Interviewer: The target is the RelE/StbE family addiction module toxin from Enterococcus asini, and the site mixes acidic, oily and polar side chains with a stretch of exposed backbone. How does one small nanobody answer all of that at once? These are the starting sequences, numbered sequentially along each chain.

Target: MATIATSYTPFIATFFTKPTEETKLLDFIQTKLPIYVAQRSPKIKPVAGSQHLYELKVHIGADFYRLAYRYESNQIQALYLTKTLRKVHFDREVLRFLRSSS

Starting nanobody: QVQLVESGGGLVQAGGSLKVSCAASGRTFRHLTLAWFRQAPGKEREFVSGINSNGNTYYADSVKGRFTISRDNTKNTVSLQMDSLKPEDTAVYYCAASFSFNRISTREEDYDYWGQGTQVTVSS

The two are predicted to dock like this:
């Protein structure tokens, strides 16, 4: 099984201030997310209006979030995390976030 | 935010050994890929060695077999043990970190945080 190169961003790295939540997020991206991607998990949905952006819901602490990542050329880059759980709103939010960050 | 501070540089005779270390601030150290780069006077900064979040290592051909990179996730340090030093190893050594769990890039533009550097001088 080929290893998928996996990375994240300053936004992801600083999203949580509490050590336990931060560690759970980064451990999920490092160890679980590549498995879900390799298995083509049905939990993964495309970000509407994009070609290489995907998202899934993740449970961290007491709350659910949506995590957006880029998957391209067998590489994963975690990009955005938020509590916005309505899909249409989340997708627009991700695209706006990436435009303002570029 | 990750801050990196190198230490352990100095003057050493050719054939000798020296260990440089990099202390990192922040709770995410174990989720970073770490690398050493170096820059000799009048030359571009070049990759020396890297170690990913899983402990896998990679070395530039010019130092392979002589240098050993290691990390200590308890102390938040990455170290470079340099043996059989040569005058051409003389450089400022920089510690760098990236937000990658596993890819060890040799390109400096792929690293997000940098230390100020520590001078290593190898005399004949």
């Amino acid at each position: 099984m080929a290893t998928i190169a996996t990375s994240y961003t300053p936004f992801i790295a600083t999203f949580f201030t509490k050590p336990t939540e931060e560690t759970k997020l980064l451990d999920f991206i490092q160890t679980k997310l590549p498995i879900y991607v390799a298995q083509r998990s049905p939990k993964i949905k495309p970000v509407a209006g994009s070609q290489h952006l995907y998202e899934l819901k993740v449970h961290i602490g007491a709350d659910f979030y949506r995590l957006a990542y880029r998957y391209e050329s067998n590489q994963i880059q975690a990009l955005y995390l938020t509590k916005t759980l309505r899909k249409v709103h989340f997708d627009r939010e991700v695209l706006r976030f990436l435009r303002s960050s570029s | 935010q990750v801050q990196l501070v190198e230490s352990g540089g100095g003057l050493v005779q050719a054939g000798g050994s020296l260990k440089v270390s990099c202390a990192a601030s922040g709770r995410t150290f174990r989720h970073l890929t770490l690398a050493w780069f170096r820059q000799a006077p009048g030359k571009e900064r070049e990759f020396v060695s890297g170690i990913n979040s899983n402990g896998n290592t990679y070395y530039a051909d010019s130092v392979k077999g002589r240098f050993t990179i290691s990390r200590d996730n308890t102390k938040n340090t990455v170290s470079l043990q340099m043996d059989s030093l040569k005058p051409e190893d003389t450089a400022v050594y920089y510690c760098a970190a990236s937000f990658s769990f596993n890819r060890i890039s040799t390109r400096e533009e792929d690293y997000d945080y940098w230390g100020q550097g520590t001078q290593v001088t190898v005399s004949s």

Designer: It divides the work among its loops. Structures and binding outcomes here are all computed, not measured. In the starting model, CDR1 faces the target's helical residues: Arg27 pairs with the target's Glu22, Arg30 with its Asp27, and His31 lies against its Thr23 and Leu26. In CDR2, Ser53 and Asn54 hydrogen-bond to the target's Gln30. CDR3 runs along the target's loop from Ile4 to Thr9, where Phe99 and Phe101 bring both backbone hydrogen bonds and aromatic rings, and Asn102 reaches the target's backbone.

Interviewer: Start with Phe99 in CDR3. Is p.Phe99Trp a favourable change for binding the target?

Designer: No, it is predicted to be strongly unfavourable, so the working design stays as it is. Phe99 bonds backbone to backbone with the target's Tyr8 and rests on its Tyr8, Thr9, Pro10 and Ala13. With Trp99, the model finds no placement it can trust. The larger ring system may simply be too big for this spot.

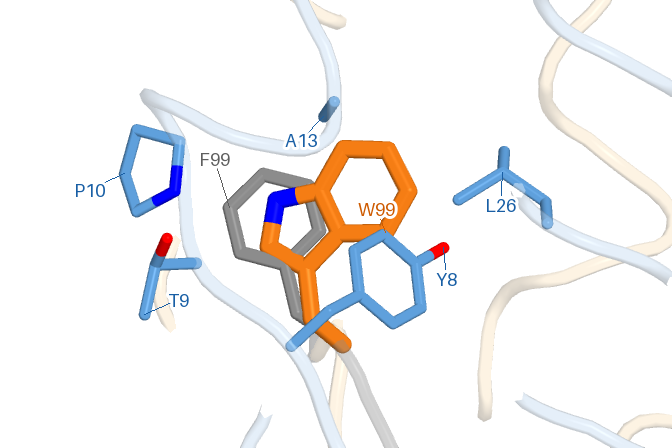
Close-up of p.Phe99Trp, with the old side chain in gray, the new one in orange and the target's Tyr8, Thr9, Pro10, Ala13 and Leu26 in blue. In every panel, a dashed line is a polar contact in that particular model; the text counts only contacts that most of the models share.

Interviewer: Does p.Ser53Pro/p.Phe99Val/p.Phe101Val cost us anything in binding?

Designer: Yes, a large loss is predicted, and the working design is kept. Ser53 hydrogen-bonds to the target's Gln30, while Phe101 pairs backbone to backbone with the target's Thr6 and covers its Tyr8, Ile29 and Gln30. None of the three new residues has a reliable modelled position. Proline's side chain cannot hydrogen-bond and valine has no aromatic ring, but the variant cannot say which substitution does the damage.

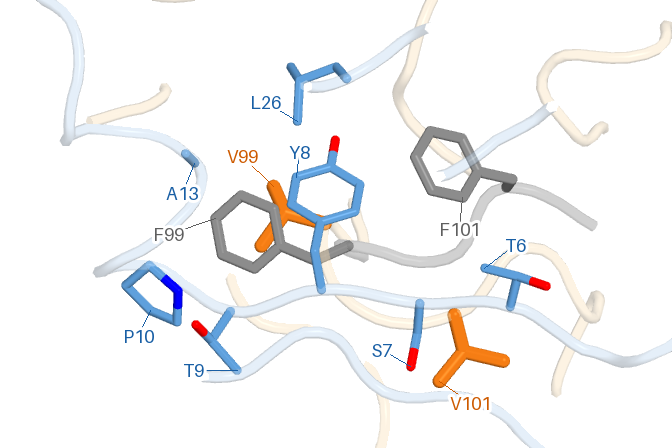
Close-up of p.Phe99Val and p.Phe101Val beside the target's Thr6, Ser7, Tyr8, Thr9, Pro10, Ala13 and Leu26.

Interviewer: Rank p.Asn102His against the working design: which binds the target more strongly?

Designer: The working design, by a wide margin in the predictions, so Asn102 stays. Its side chain hydrogen-bonds to the backbone of the target's Ile4 and Thr6 and also touches Ala5. With histidine there, the modelled complex is no longer dependable. A likely reason is that the bulkier ring cannot stand in for asparagine's compact amide.

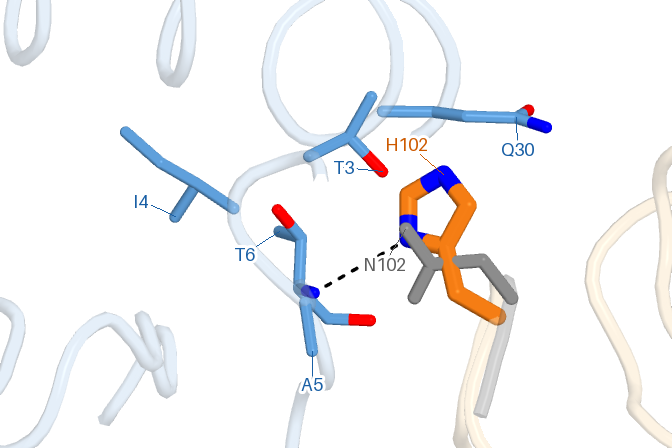
Close-up of p.Asn102His beside the target's Thr3, Ile4, Ala5, Thr6 and Gln30.

Interviewer: After p.Phe99Val/p.Phe101Leu, how well does this binder bind?

Designer: Probably much less well than before, and the working design is unchanged. Both phenylalanines sit against the target's Tyr8, with Phe99 reaching on to Pro10 and Phe101 to Ile29. The model does not place their replacements with any confidence. Losing two aromatic rings together may leave too little oily surface, though the separate contributions remain unknown.

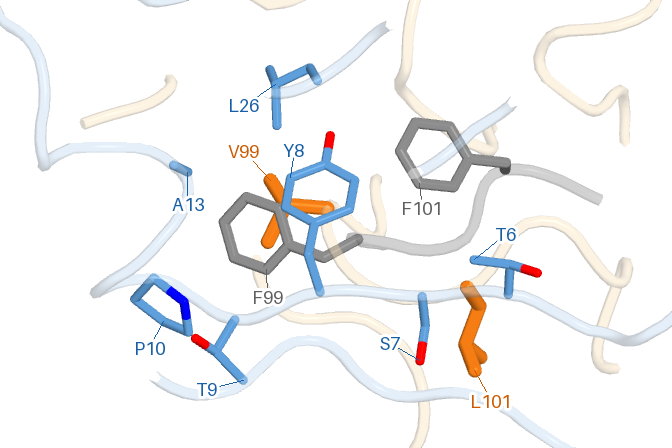
Close-up of p.Phe99Val and p.Phe101Leu beside the target's Thr6, Ser7, Tyr8, Thr9, Pro10, Ala13 and Leu26.

Interviewer: Is the p.Phe99Leu variant better, worse or the same as the working design?

Designer: Better, according to the predictions, so Leu99 is carried forward. The backbone pairing with the target's Tyr8 survives, as does the contact with Tyr8, Thr9 and Pro10; only the touch on Ala13 disappears. Leucine stays oily while being smaller than phenylalanine, which may suit this spot. The contacts alone do not show why it gains.

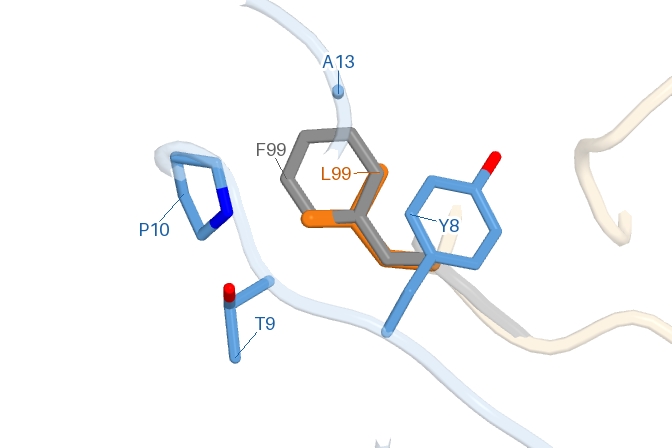
Close-up of p.Phe99Leu beside the target's Tyr8, Thr9, Pro10 and Ala13.

Interviewer: Over in CDR1, is p.Arg30Tyr favourable?

Designer: No, it is predicted to be unfavourable, and Arg30 stays. Arg30 forms a salt bridge with the target's Asp27, whereas Tyr30 makes no lasting contact with the target. Tyrosine carries no positive charge to offer that acid, which probably explains the loss.

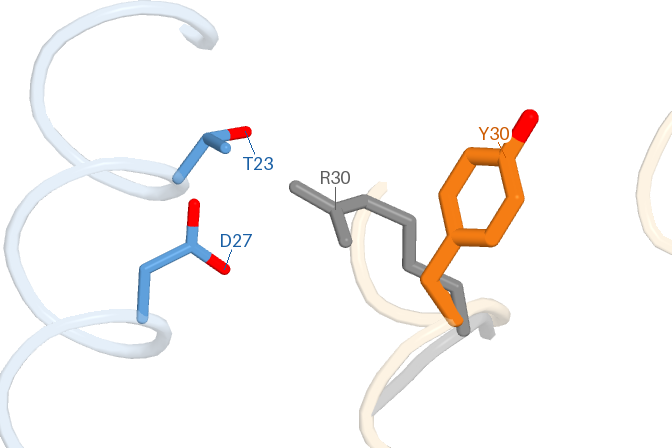
Close-up of p.Arg30Tyr beside the target's Thr23 and Asp27.

Interviewer: Does p.Ser53Leu/p.Ser100Arg/p.Phe101Tyr cost us any binding?

Designer: Yes, heavily, by prediction, and none of the three is adopted. Ser53 holds the target's Gln30 by a hydrogen bond, Ser100 only grazes Thr6, Ser7 and Tyr8, and Phe101 lies across Thr6, Tyr8, Leu26, Ile29 and Gln30. The variant yields no believable arrangement for the new side chains. Leucine cannot replace serine's hydrogen bond, but that is only one possible part of a combined failure.

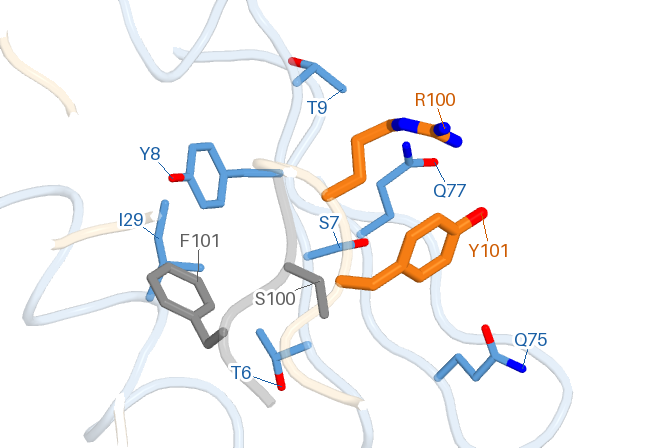
Close-up of p.Ser100Arg and p.Phe101Tyr beside the target's Thr6, Ser7, Tyr8, Thr9, Ile29, Gln75 and Gln77.

Interviewer: Rank p.Arg103Val against the working design. Which is stronger?

Designer: Neither; the two look equivalent in the predictions, and the working design keeps Arg103. That arginine only skims the target's Ala5, while Val103 settles against it more firmly. One small oily contact may be too little to shift the balance.

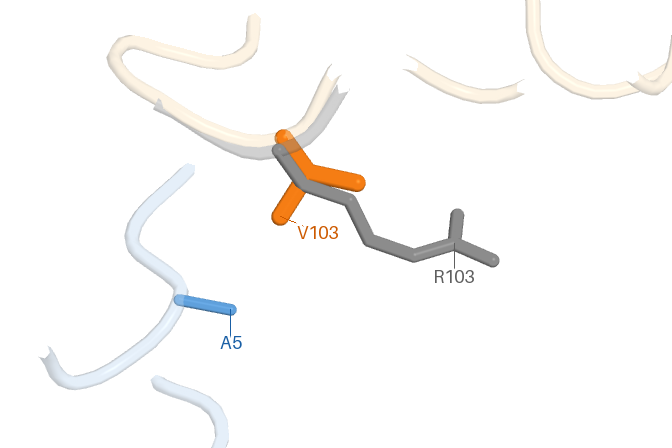
Close-up of p.Arg103Val beside the target's Ala5.

Interviewer: After p.Leu99Ser/p.Arg103Asn, how well does it bind?

Designer: Probably far less well than before, so Leu99 and Arg103 both remain. Ser99 keeps the backbone pairing with the target's Tyr8 but no longer covers Thr9 or Pro10, and Asn103 has no stable contact. Serine is small and polar, so lost oily contact at position 99 is a plausible cause, although the two substitutions are not separated.

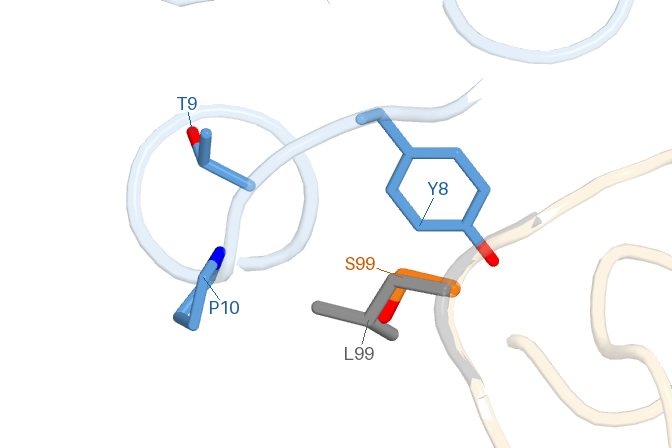
Close-up of p.Leu99Ser beside the target's Tyr8, Thr9 and Pro10.

Interviewer: Is the p.His31Met variant better, worse or the same?

Designer: Much worse, the predictions say, and His31 is retained. Its backbone bond to the target's Tyr8 persists in the variant, but the side chain's hydrogen bond to Asp27 goes, leaving Met31 against Leu26 alone. Elsewhere, Asn54 loses its bond to Gln30 and Asn102 its bond to Ile4's backbone, while Thr28 gains contact with Glu22. Methionine's flexible, non-aromatic chain may be a poor substitute here.

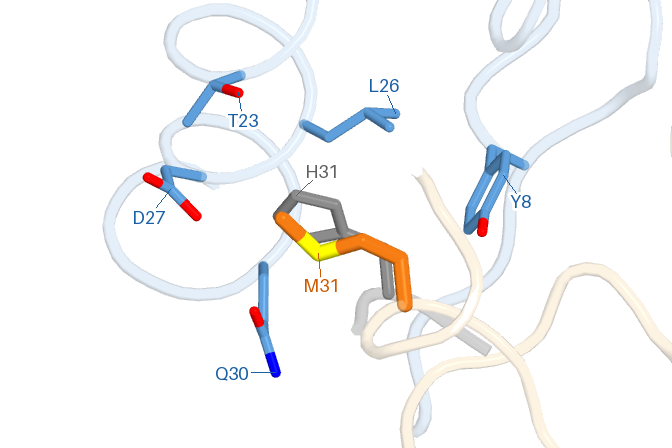
Close-up of p.His31Met beside the target's Tyr8, Thr23, Leu26, Asp27 and Gln30.

Interviewer: Is p.Leu99Lys/p.Asn102Phe a favourable pair?

Designer: No, it is predicted to be very unfavourable, and the working design stands. Leu99 covers the target's Tyr8, Thr9 and Pro10, and Asn102 bonds to the backbone of Ile4 and Thr6. Neither replacement can be located with confidence. Lysine brings charge to an oily contact and phenylalanine lacks a polar group for the backbone, so either could be at fault.

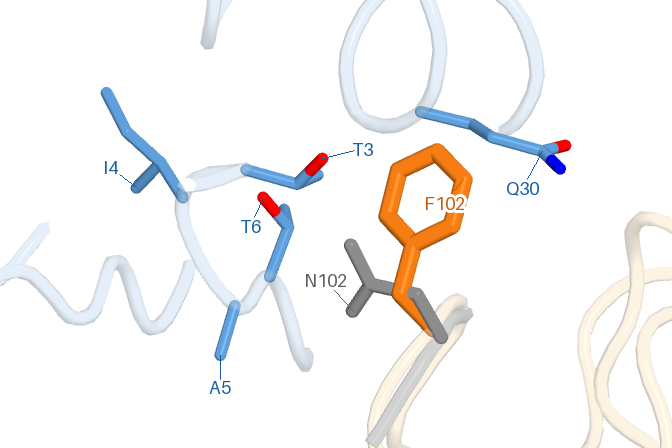
Close-up of p.Asn102Phe beside the target's Thr3, Ile4, Ala5, Thr6 and Gln30.

Interviewer: Does p.Arg27Ile/p.Ser100Thr/p.Phe101Trp cost anything?

Designer: Yes, a large loss of binding is expected, and nothing is carried forward. Arg27 pairs with the target's Glu22, bonds to the backbone of Thr17 and lies on Pro19. Isoleucine can do neither polar job, a likely contributor. Since the modelled interface is untrustworthy, the shares of Thr100 and Trp101 stay open.

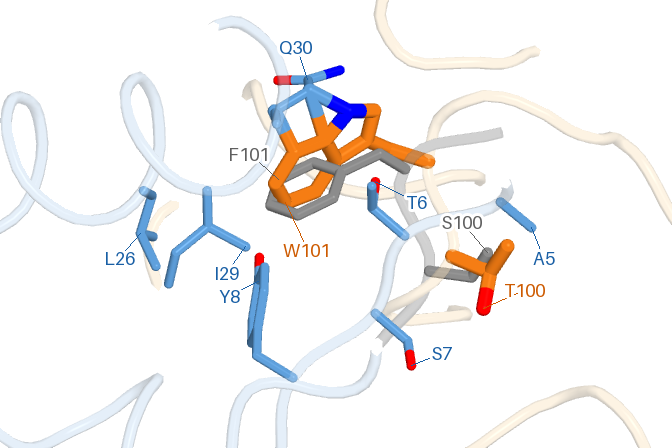
Close-up of p.Ser100Thr and p.Phe101Trp beside the target's Ala5, Thr6, Ser7, Tyr8, Leu26, Ile29 and Gln30.

Interviewer: Rank p.His31Phe/p.Ser53Thr/p.Ser100Asn against the working design.

Designer: The variant appears stronger in the predictions, and all three substitutions are carried forward. Phe31 keeps the backbone bond to the target's Tyr8 and spreads over Thr23, Leu26 and Asp27, giving up histidine's hydrogen bond to Asp27. Thr53 preserves the bond to Gln30, and Asn100 now rests on Ser7. The same two bonds from Asn54 and Asn102 vanish as with Met31, so those losses need not be decisive. Phe31's broad aromatic contact may compensate, but the gain belongs to the trio.

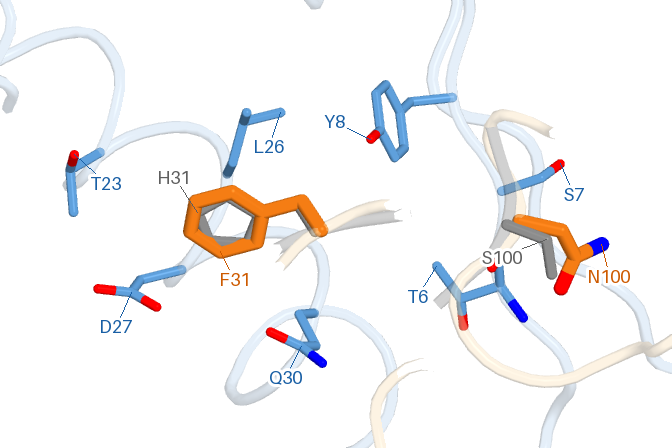
Close-up of p.His31Phe and p.Ser100Asn beside the target's Thr6, Ser7, Tyr8, Thr23, Leu26, Asp27 and Gln30.

Interviewer: After p.Arg27Glu, how well does the binder bind?

Designer: Probably far less well than before, so Arg27 stays. It forms a salt bridge with the target's Glu22, and no convincing pose remains once it is replaced. Glutamate would set negative charge against negative charge, which likely causes repulsion.

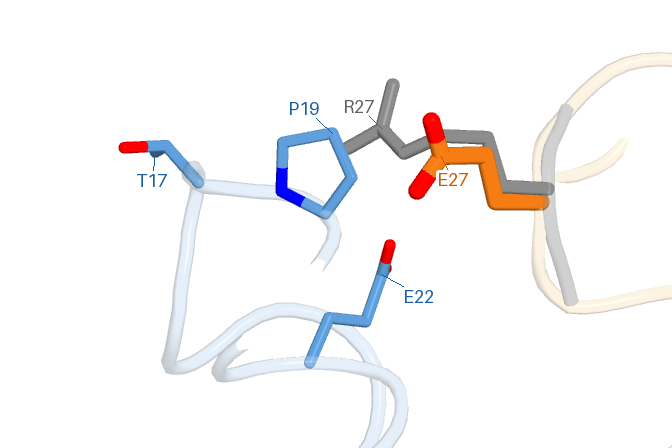
Close-up of p.Arg27Glu beside the target's Thr17, Pro19 and Glu22.

Interviewer: Is p.Arg103Val/p.Asp112Asn better, worse or the same?

Designer: Better, by prediction, and both substitutions join the working design. Yet the contacts hardly change: Arg103 brushes the target's Gln75 and Val103 brushes Ala5, while Asp112 touches nothing steadily and Asn112 just reaches Pro10. Such faint contacts do not explain the gain. Asn112 does remove a negative charge, but whether that matters is unclear.

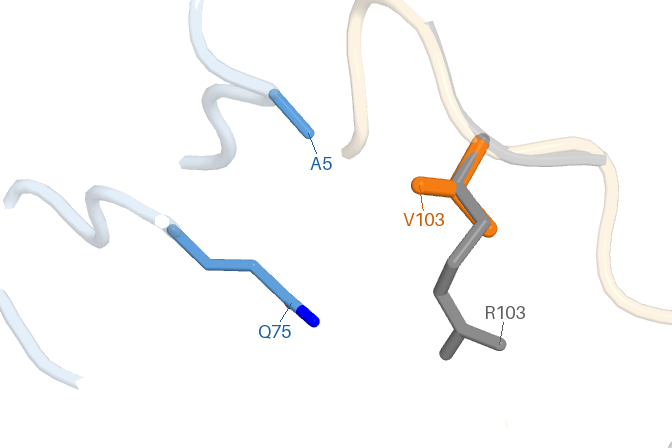
Close-up of p.Arg103Val beside the target's Ala5 and Gln75.

Interviewer: Is p.Phe101Leu, on its own, favourable?

Designer: No, it is predicted to be unfavourable, and Phe101 is kept. Leu101 retains the backbone pairing with the target's Thr6 and still touches Tyr8, Ile29 and Gln30. Nearby, Asn100 leaves Ser7 and Asn102 leaves Ala5, though Phe31 gains Tyr8 and Gln30, and Asn102 regains its bond to Ile4's backbone. That mixed exchange does not settle the matter; the missing aromatic ring is a reasonable suspect.

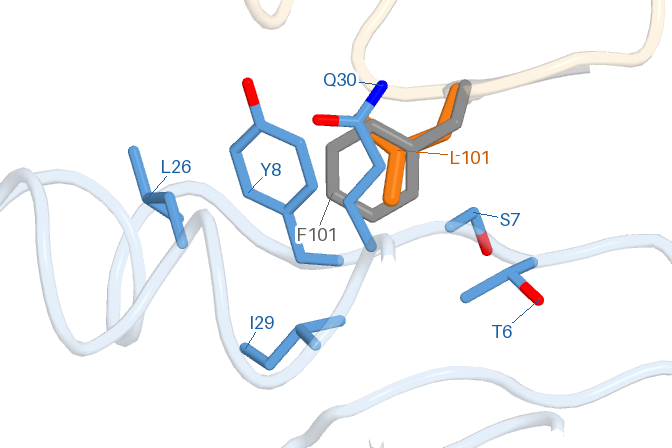
Close-up of p.Phe101Leu beside the target's Thr6, Ser7, Tyr8, Leu26, Ile29 and Gln30.

Interviewer: Which design stands as the overall best, then?

Designer: The one carrying p.His31Phe/p.Ser53Thr/p.Phe99Leu/p.Ser100Asn/p.Arg103Val/p.Asp112Asn. It is predicted to bind far better than the start, through a confidently modelled interface.

Final nanobody: QVQLVESGGGLVQAGGSLKVSCAASGRTFRFLTLAWFRQAPGKEREFVSGINTNGNTYYADSVKGRFTISRDNTKNTVSLQMDSLKPEDTAVYYCAASLNFNVISTREEDYNYWGQGTQVTVSS

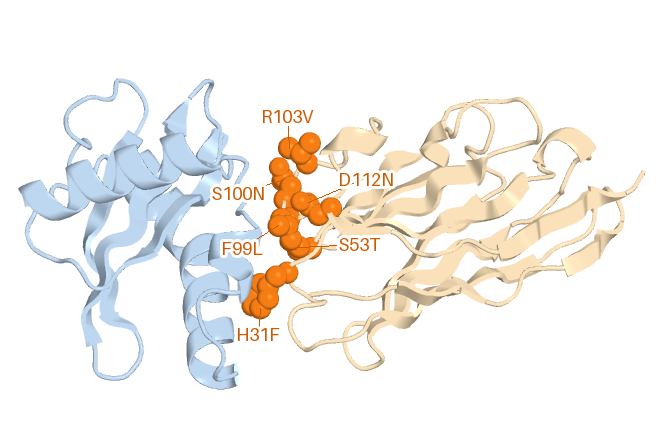
The whole final complex, with the target in pale blue, the binder in pale orange and the side chains that differ from the start as orange spheres.

Interviewer: What does this target want from a binder?

Designer: The predictions favor positive charge opposite the acids: Arg27 for the target's Glu22 and Arg30 for its Asp27. Avoid reversing the charge at 27 or giving up the arginine at 30.

Along the target's loop, position 99 favors a mid-sized oily side chain. Leucine outranks phenylalanine and tryptophan fares badly; serine and lysine also fail, but only alongside other changes. Position 101 favors phenylalanine. Leucine alone is worse there, and valine, tyrosine and tryptophan appear only in failed combinations. Position 102 favors asparagine, whose side chain reaches the target's backbone; histidine is a poor replacement.

Position 31 seems to suit phenylalanine, within a successful trio, while methionine alone does badly. At 53, a small hydroxyl side chain keeps the bond to the target's Gln30; proline and leucine occur only in losing groups. Asn100 is promising but untested alone. At the edge, valine at 103 is neutral by itself and gains only in company with Asn112, in a later background, so the credit there stays open.